# Designing a minibinder against RecQ-mediated genome instability protein 2

A tryptophan lies exposed on a strand of RecQ-mediated genome instability protein 2, our target. It shares the binding site with two strand methionines, a proline-rich N-terminal loop, several lysines and a helix bearing both acidic and hydrophobic side chains.

Target sequence: MAGEPRSPPVKVLAAQLRQCRRAAGGPWLLGREEAGKGPLAVPVVWMQGTVLAVEAGGARGGSARLQDESGPFTVLGVERVPKGRPCLSAGKYVMVMGLVHSCSPEPILQAVKMTDLSDNPIHRSMWSFEVEDLHRNIS

Starting binder, 72 residues: MSKKEIEELLKKPRLSYKEQKKLWAAYEKLEKELKEEIKELKKKGLSPSKKKDELIDEIDKILDKFAKYPNQ

This is the structural model for those sequences.
Amino acid sequence: MAGEPRSPPVKVLAAQLRQCRRAAGGPWLLGREEAGKGPLAVPVVWMQGTVLAVEAGGARGGSARLQDESGPFTVLGVERVPKGRPCLSAGKYVMVMGLVHSCSPEPILQAVKMTDLSDNPIHRSMWSFEVEDLHRNIS
Amino acid sequence: MSKKEIEELLKKPRLSYKEQKKLWAAYEKLEKELKEEIKELKKKGLSPSKKKDELIDEIDKILDKFAKYPNQ
Repeated sequence: MAGEPRSPPVKVLAAQLRQCRRAAGGPWLLGREEAGKGPLAVPVVWMQGTVLAVEAGGARGGSARLQDESGPFTVLGVERVPKGRPCLSAGKYVMVMGLVHSCSPEPILQAVKMTDLSDNPIHRSMWSFEVEDLHRNIS
Repeated sequence: MSKKEIEELLKKPRLSYKEQKKLWAAYEKLEKELKEEIKELKKKGLSPSKKKDELIDEIDKILDKFAKYPNQ
């Protein structure tokens, strides 16, 4: 429900999204059996990646294919992000808040917020650790 | 959550998970208010709105906080 408080978006890698399963009538779920925890709903996520390609325009509002250390993912609606959207081009490193549209064979997100992180290379080097640290703190 | 409480959270270099949940709830409330403002503007046929622009700005600040201050 849009009026009810929810947890903040989860940080994830592309490979984690590829393993998500959809509950009947419900959200995408990330399994956490290795940590001894129940599945985690991931309707909205934070992801980071290097831009591989950008497709302009069209009915979908543009798209970009990105890659993190675990694999590629696609972001739709990149031209429709209302404020602060980066100038996307191949080689840029960006953070994306996105609605999870589908998970397999390649994750697809609908962009809500995009931020250019190219100016500080530490973001790329630390991303997997930040994902791991966040999941360690989620019950 | 008041505007002052939001500003205090935005100033902190690090947020606990409880604080992150509070800030996210504030975002969701502002997003709902923005949707309602856009709906009212369409009913009146008006495009410009100071309230709409202020809501967009405040929402963007919250999302930038989450984007720019990862756990490092």

Every structure and every verdict on binding here comes from computation, not from experiment.

In the starting model, the binder's second helix lays Trp24 against the target's Ser7, Pro8, Pro9 and Met97. Its third helix covers target Trp46 with Phe66 and Ala67, while its Asp60 and Asp64 form salt bridges with target Lys113. Each variant edits the best binder so far, called the reference, and is compared with it.

## The second and third helices

Glutamate 40 to lysine, together with alanine 67 to glycine, lowers predicted affinity. In the reference, binder Glu40 has no stable contact, whereas Ala67 rests against the target's Trp46 and Thr115. Glycine removes that methyl group and tends to loosen a helix, but the variant cannot be placed reliably on the target, and the pair does not tell us which edit matters. The starting design remains the reference.

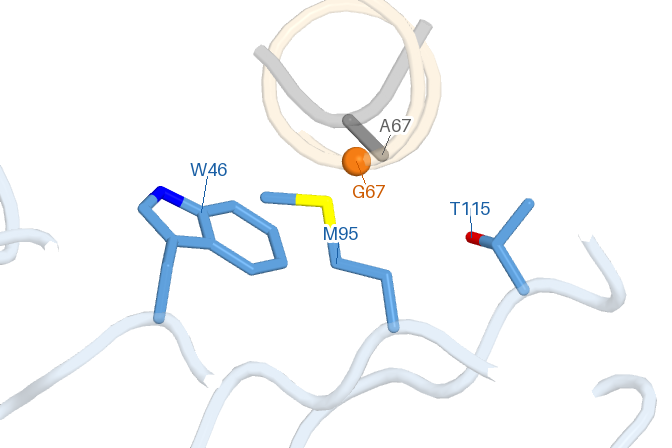
Alanine 67 to glycine beside target Trp46, Met95 and Thr115, with the old side chain in gray, the new residue in orange and the target's residues in blue. Here and below, any dashes link polar atoms that lie close in one sampled model; the text goes by what most predictions agree on, which may be fewer bonds.

Tyrosine 17 to glutamate with aspartate 60 to phenylalanine gives a large predicted loss. Binder Tyr17 had leaned on target Pro8, and binder Asp60 had lain against target Lys83 while pairing with Lys113. The variant has no dependable pose. Putting a charge where a ring met a proline, and a ring where an acid met lysines, plausibly mismatches both sites.

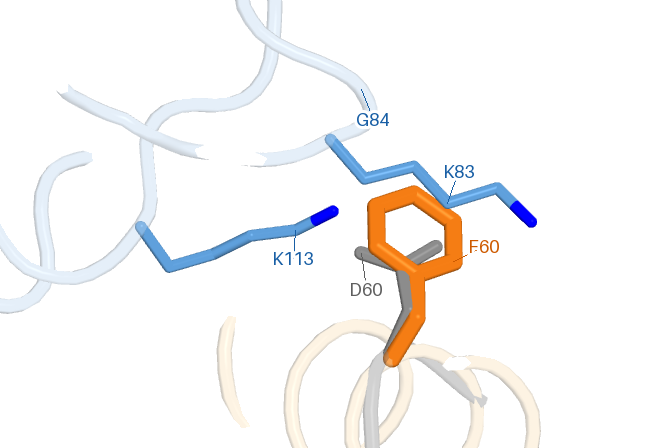
Aspartate 60 to phenylalanine, overlaid on the earlier design's pose, with target Lys83, Gly84 and Lys113.

With glutamine 20 to lysine and glutamate 40 to lysine, the design is predicted to bind better. Binder Gln20 only grazed target Pro8, neither new lysine on the second helix holds a lasting contact, and binder Tyr17 slips off Pro8. The contacts do not explain the gain. Both edits pass into the new reference.

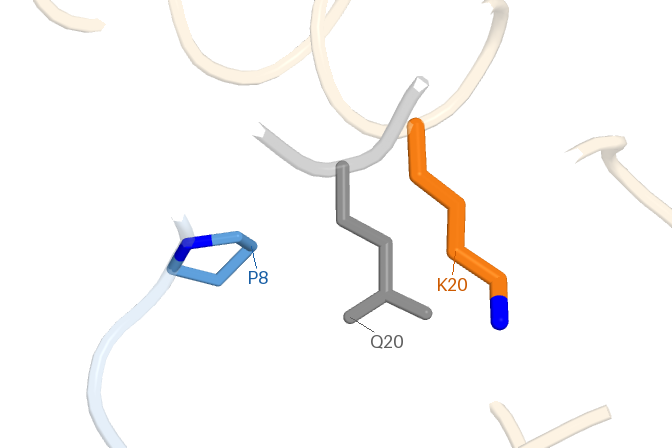
Glutamine 20 to lysine, shown with target Pro8.

Combining aspartate 60 to alanine with tyrosine 69 to isoleucine makes predicted affinity much lower. Alanine cannot reproduce the salt bridge to target Lys113, while Tyr69, in the binder's C-terminal loop, had only brushed the target's Lys11 and Glu130. The missing charge is a reasonable suspect, but with two edits and no trustworthy model of the complex, the cause stays open.

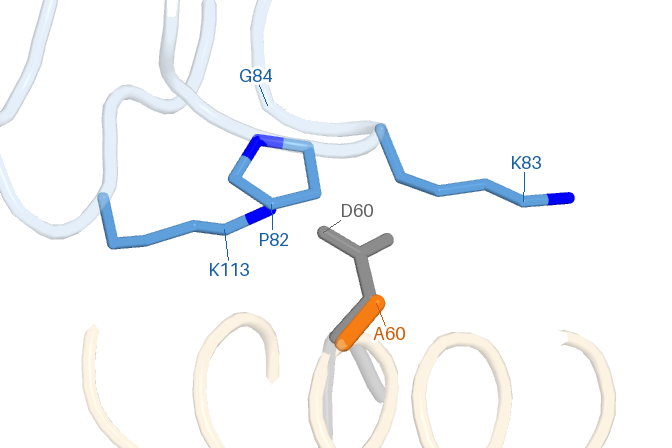
Aspartate 60 to alanine, overlaid on the earlier design's pose, near target Pro82, Lys83 and Lys113.

## Around the target's tryptophan and N-terminal loop

The predicted effect of phenylalanine 66 to tyrosine is negative. Both rings, projecting from the binder's third helix, sit against the target's Pro8 and Trp46. The only chemical difference is a hydroxyl, so this nonpolar patch may be a poor home for the extra length and polarity.

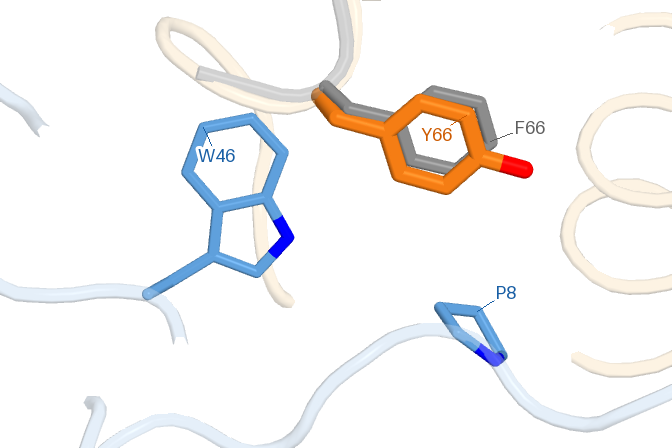
Phenylalanine 66 to tyrosine beside target Pro8 and Trp46.

A variant carrying glutamate 28 to leucine and proline 70 to aspartate is predicted to bind worse. Binder position 28 trades a salt bridge with target Arg6 for packing against target Glu4, and position 70 gives up its light touch on target Lys11 and Glu130. Elsewhere, binder Asn71 loses two hydrogen bonds, and the salt bridge to target Lys83 passes from binder Asp57 to Asp60. New contacts, such as binder Lys68 against target His123, apparently do not compensate. Neither edit is kept.

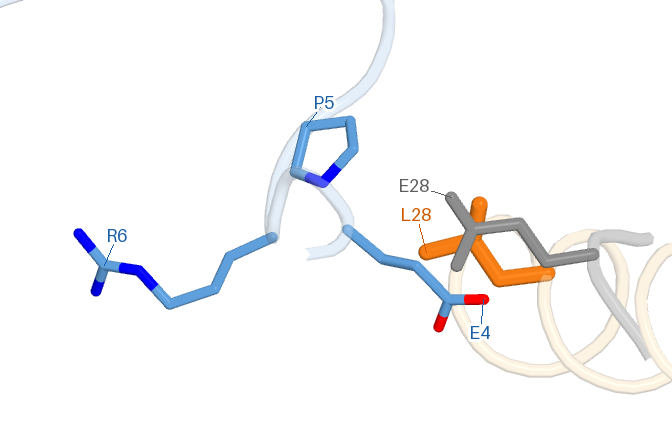
Glutamate 28 to leucine alongside target Glu4, Pro5 and Arg6.

Phenylalanine 66 to isoleucine brings a predicted gain and enters the reference. Isoleucine only skims the target's Pro8 and Trp46, but binder Tyr17 now reaches target Pro8 and Leu134, and binder Lys21 also settles on Pro8. Some contacts with target Thr115 and Lys11 disappear. Read alongside the tyrosine result, this suggests that a smaller nonpolar side chain lets the second helix seat more closely. An edit can lose contact locally and still help the interface as a whole.

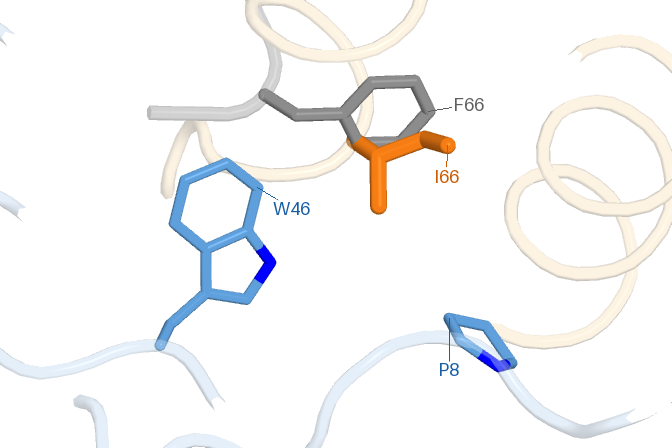
Phenylalanine 66 to isoleucine beside target Pro8 and Trp46.

## Between the target's helix and strands

Predicted affinity is far lower after lysine 68 to tryptophan. The lysine, in the binder's C-terminal loop, had no consistent partner, whereas the indole lies against the target's Lys11 and Leu134. Binder Pro70 gains a contact with target Glu130, but binder Tyr17 loses target Leu134, and binder Tyr69 leaves target Phe129 and Glu130. The bulky ring seems to win its place at the expense of both tyrosines.

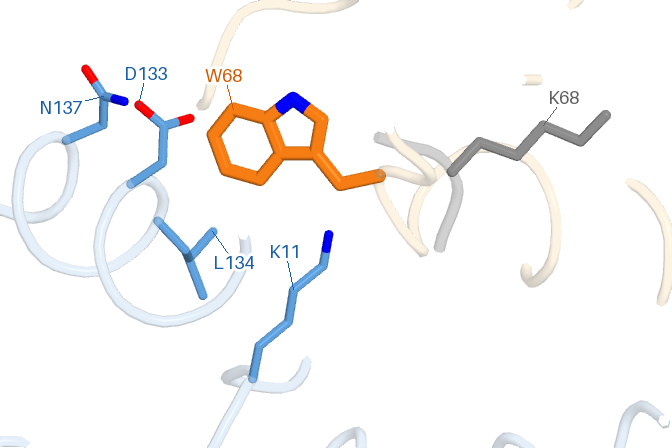
Lysine 68 to tryptophan among target Lys11, Asp133, Leu134 and Asn137.

Tyrosine 17 to serine has a strongly negative predicted effect. The tyrosine spanned Pro8 in the target's loop and Leu134 and Ile138 near the end of its helix, and serine keeps none of these contacts. The pose shifts: binder Trp24 loses its hold on target Ser7, binder Tyr69 leaves target Phe129, and binder Tyr27 meets target Met97. A large ring here probably helps set the binder's orientation.

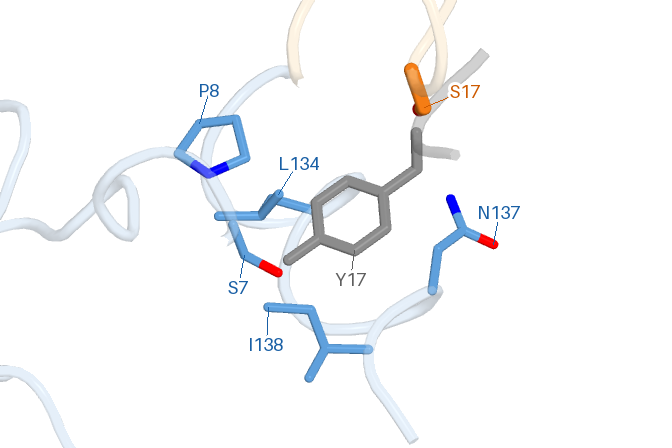
Tyrosine 17 to serine, with target residues including Pro8, Leu134 and Ile138.

Alanine 25 to methionine plus aspartate 64 to serine is predicted to bind much worse. At binder position 25, either side chain touches target Pro5. At position 64, the salt bridge to target Lys113 becomes a hydrogen bond from a neutral hydroxyl, and binder Tyr69 again parts from target Phe129. Weaker charge pairing is a plausible cause, although the methionine's bulk cannot be excluded.

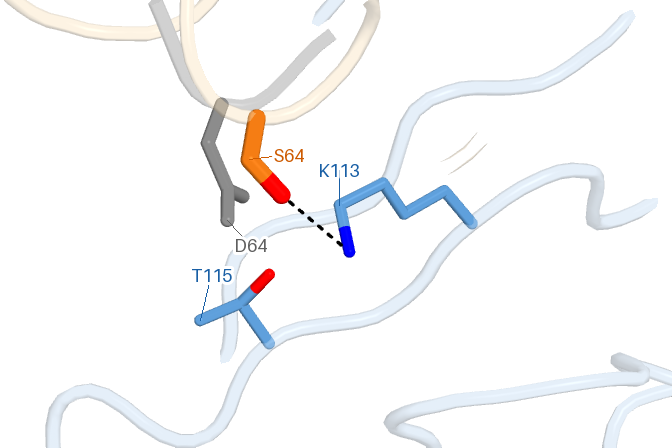
Aspartate 64 to serine facing target Lys113 and Thr115.

## The third helix and the binder's tail

A large predicted loss follows tyrosine 69 to arginine. In this reference the tyrosine lies along the target's Phe129, Glu130 and Asp133, and hydrogen-bonds to Asp133. Arginine might seem a natural partner for those acids, yet the variant finds no convincing pose. The ring's shape and packing may count for more here than opposite charge.

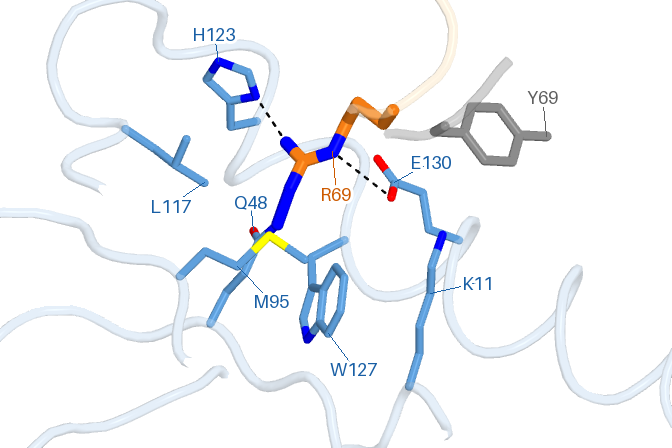
Tyrosine 69 to arginine, with target residues including Lys11, His123, Trp127 and Glu130.

Alanine 67 to glycine, made alone, gives higher predicted affinity and is carried forward. The backbone hydrogen bond to target Lys11 survives, while packing against target Trp46 and Met95 goes, as does the hydrogen bond from binder Tyr69 to target Asp133. These losses do not account for a gain, though glycine may ease the turn from helix into tail. Recall that Gly67 with Lys40 was a predicted loss in the starting binder. This variant differs from that one only by Lys20 and Ile66, so context appears to matter.

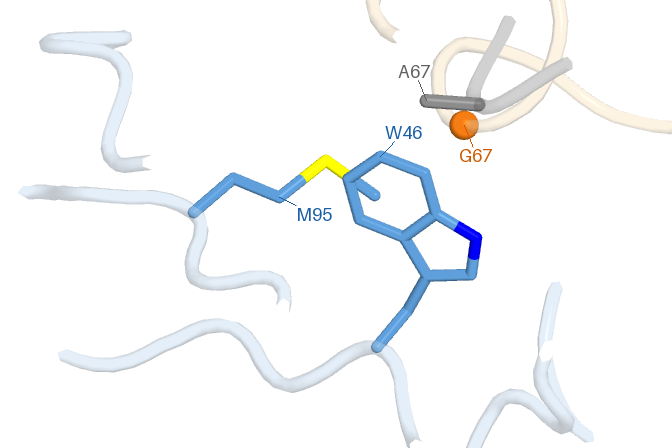
Alanine 67 to glycine next to target Trp46 and Met95.

For glycine 67 to phenylalanine with tyrosine 69 to arginine, the predicted effect is strongly negative. Beforehand, binder Gly67 bonded through its backbone to target Lys11, and binder Tyr69 lightly touched target Lys11 and Glu130. No reliable complex emerges afterward. A ring may crowd the space at position 67, but the arginine has already produced a large predicted loss alone, so we learn little about the phenylalanine.

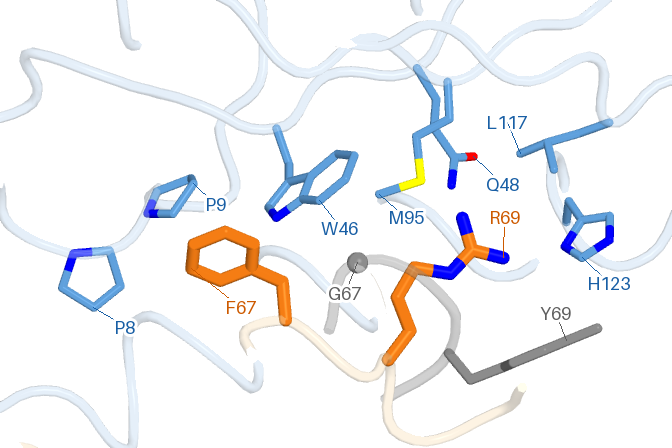
Glycine 67 to phenylalanine and tyrosine 69 to arginine, with target residues including Pro8, Trp46, Met95 and His123.

Pairing aspartate 57 to glutamine with proline 70 to lysine sharply lowers predicted affinity. Asp57, on the binder's third helix, formed a salt bridge with target Lys83, while binder Pro70 had no persistent contact in this reference. The variant's placement is uncertain. Either the neutralized acid or a more flexible tail could be responsible.

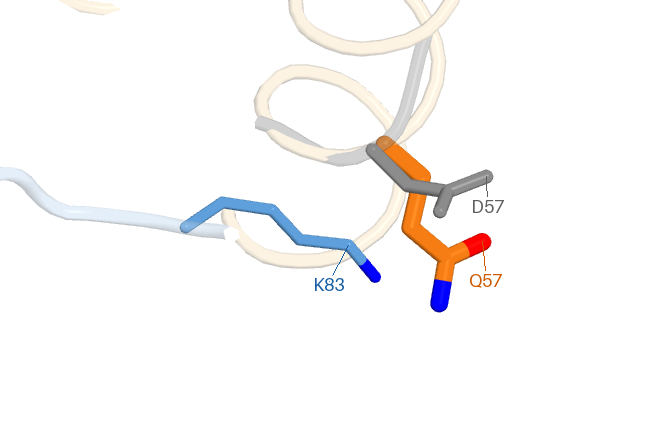
Aspartate 57 to glutamine, overlaid on the earlier design's pose, beside target Lys83.

Aspartate 57 to glutamine with asparagine 71 to lysine is also predicted to bind far worse, again without a well-defined pose. Besides removing the acid facing target Lys83, it replaces the amide that hydrogen-bonded to target Asp133. The shared edit casts suspicion on binder position 57, but neither variant isolates it.

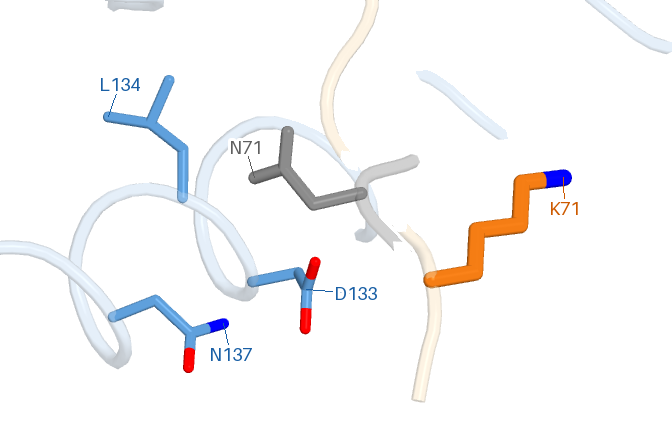
Asparagine 71 to lysine near target Asp133, Leu134 and Asn137.

## The edges of the interface and the surface beyond

Leucine 46 to glutamate with aspartate 53 to glutamate yields a predicted gain, and both edits join the reference. These binder positions, in a loop and on the third helix, make no sustained contact before or after. Elsewhere, binder Ile66, Lys68 and Pro70 gain packing against target Trp46, Met95 and Asp133, respectively. The added negative charge might suit the target's lysines from a distance, but no direct contact links the edits to the result.

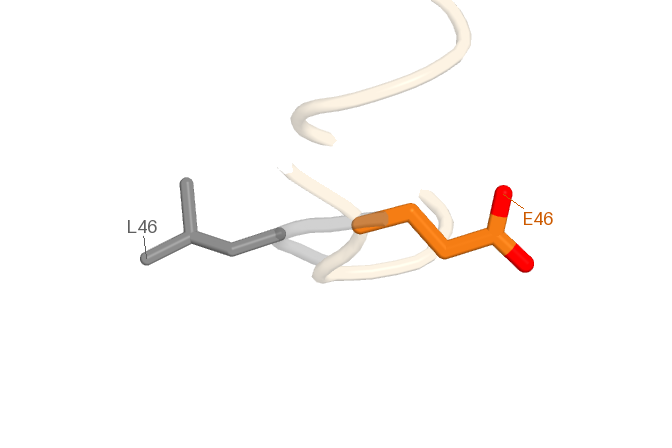
Leucine 46 to glutamate on the binder, with no target residue near enough to be drawn.

With lysine 21 to methionine, predicted affinity is much lower. The lysine, on the binder's second helix, rested against target Pro8. Methionine could in principle do the same, yet the variant cannot be positioned with confidence. That one contact does not explain so large a change, which hints that the charged tip matters too.

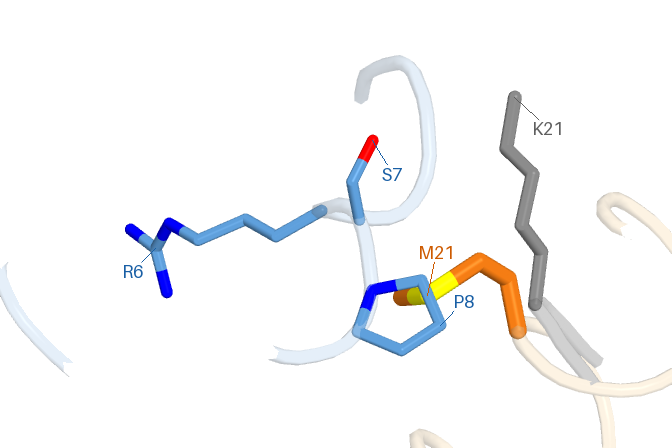
Lysine 21 to methionine, overlaid on the earlier design's pose, with target Arg6, Ser7 and Pro8.

Proline 70 to glycine produces a large predicted loss. In this reference the proline fits against the target's Phe129, Glu130 and Asp133, whereas glycine just reaches Glu130. Binder Gly67 and Tyr69 both lose their backbone hydrogen bonds to target Lys11, and binder Trp24 comes away from target Arg6. Proline probably supplies both a packing surface and the stiffness that aligns the neighboring backbone.

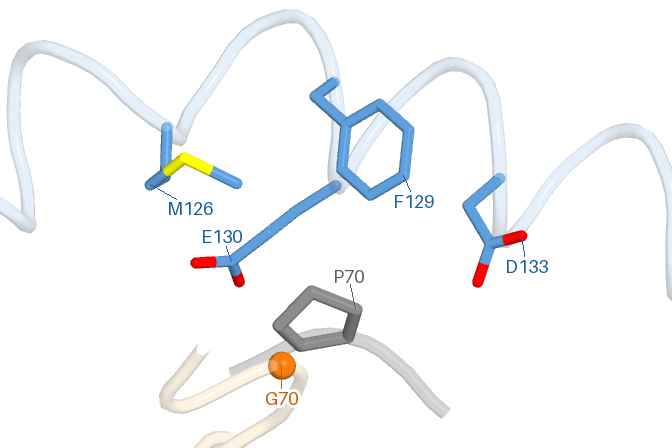
Proline 70 to glycine beside target Met126, Phe129, Glu130 and Asp133.

## The interface as a whole

The best design is the reference reached with leucine 46 to glutamate and aspartate 53 to glutamate. It also carries glutamine 20 to lysine, glutamate 40 to lysine, phenylalanine 66 to isoleucine and alanine 67 to glycine. It is predicted to bind far better than the start, and its interface is modelled with confidence, although binder Lys20 sits near the like charge of target Lys11.

Final binder sequence: MSKKEIEELLKKPRLSYKEKKKLWAAYEKLEKELKEEIKKLKKKGESPSKKKEELIDEIDKILDKIGKYPNQ

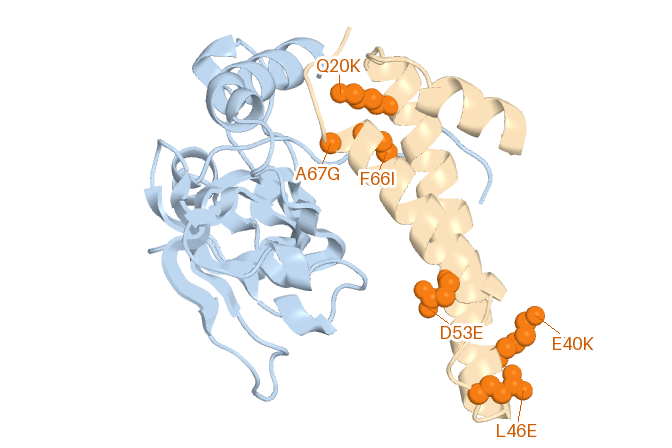
The whole final complex, with the target in pale blue, the binder in pale orange and the side chains that differ from the start as orange spheres.

Along the target's N-terminal loop, the predictions favor broad side chains that cover its prolines. The binder supplies Tyr17, Lys21 and Trp24, with Glu28 pairing with target Arg6. Single edits support the tyrosine and the lysine, while the case for Trp24, like that for binder Leu63 on target Met97, rests on modelled contacts alone.

Facing the target's Lys83 and Lys113, the predictions favor acids at binder positions 57, 60 and 64, though each was changed only alongside another edit. Over target Trp46 they prefer modest size: isoleucine at binder position 66 and, in that setting, glycine at 67. Against the target's helix they favor the binder's Tyr69, Pro70 and Asn71, which offer a ring, a rigid backbone and a hydrogen-bonding amide.

The predictions argue against neutralizing the binder's interface acids, shrinking position 17 to serine, putting methionine at 21, tyrosine at 66, tryptophan at 68 or arginine at 69, and loosening the tail at 70.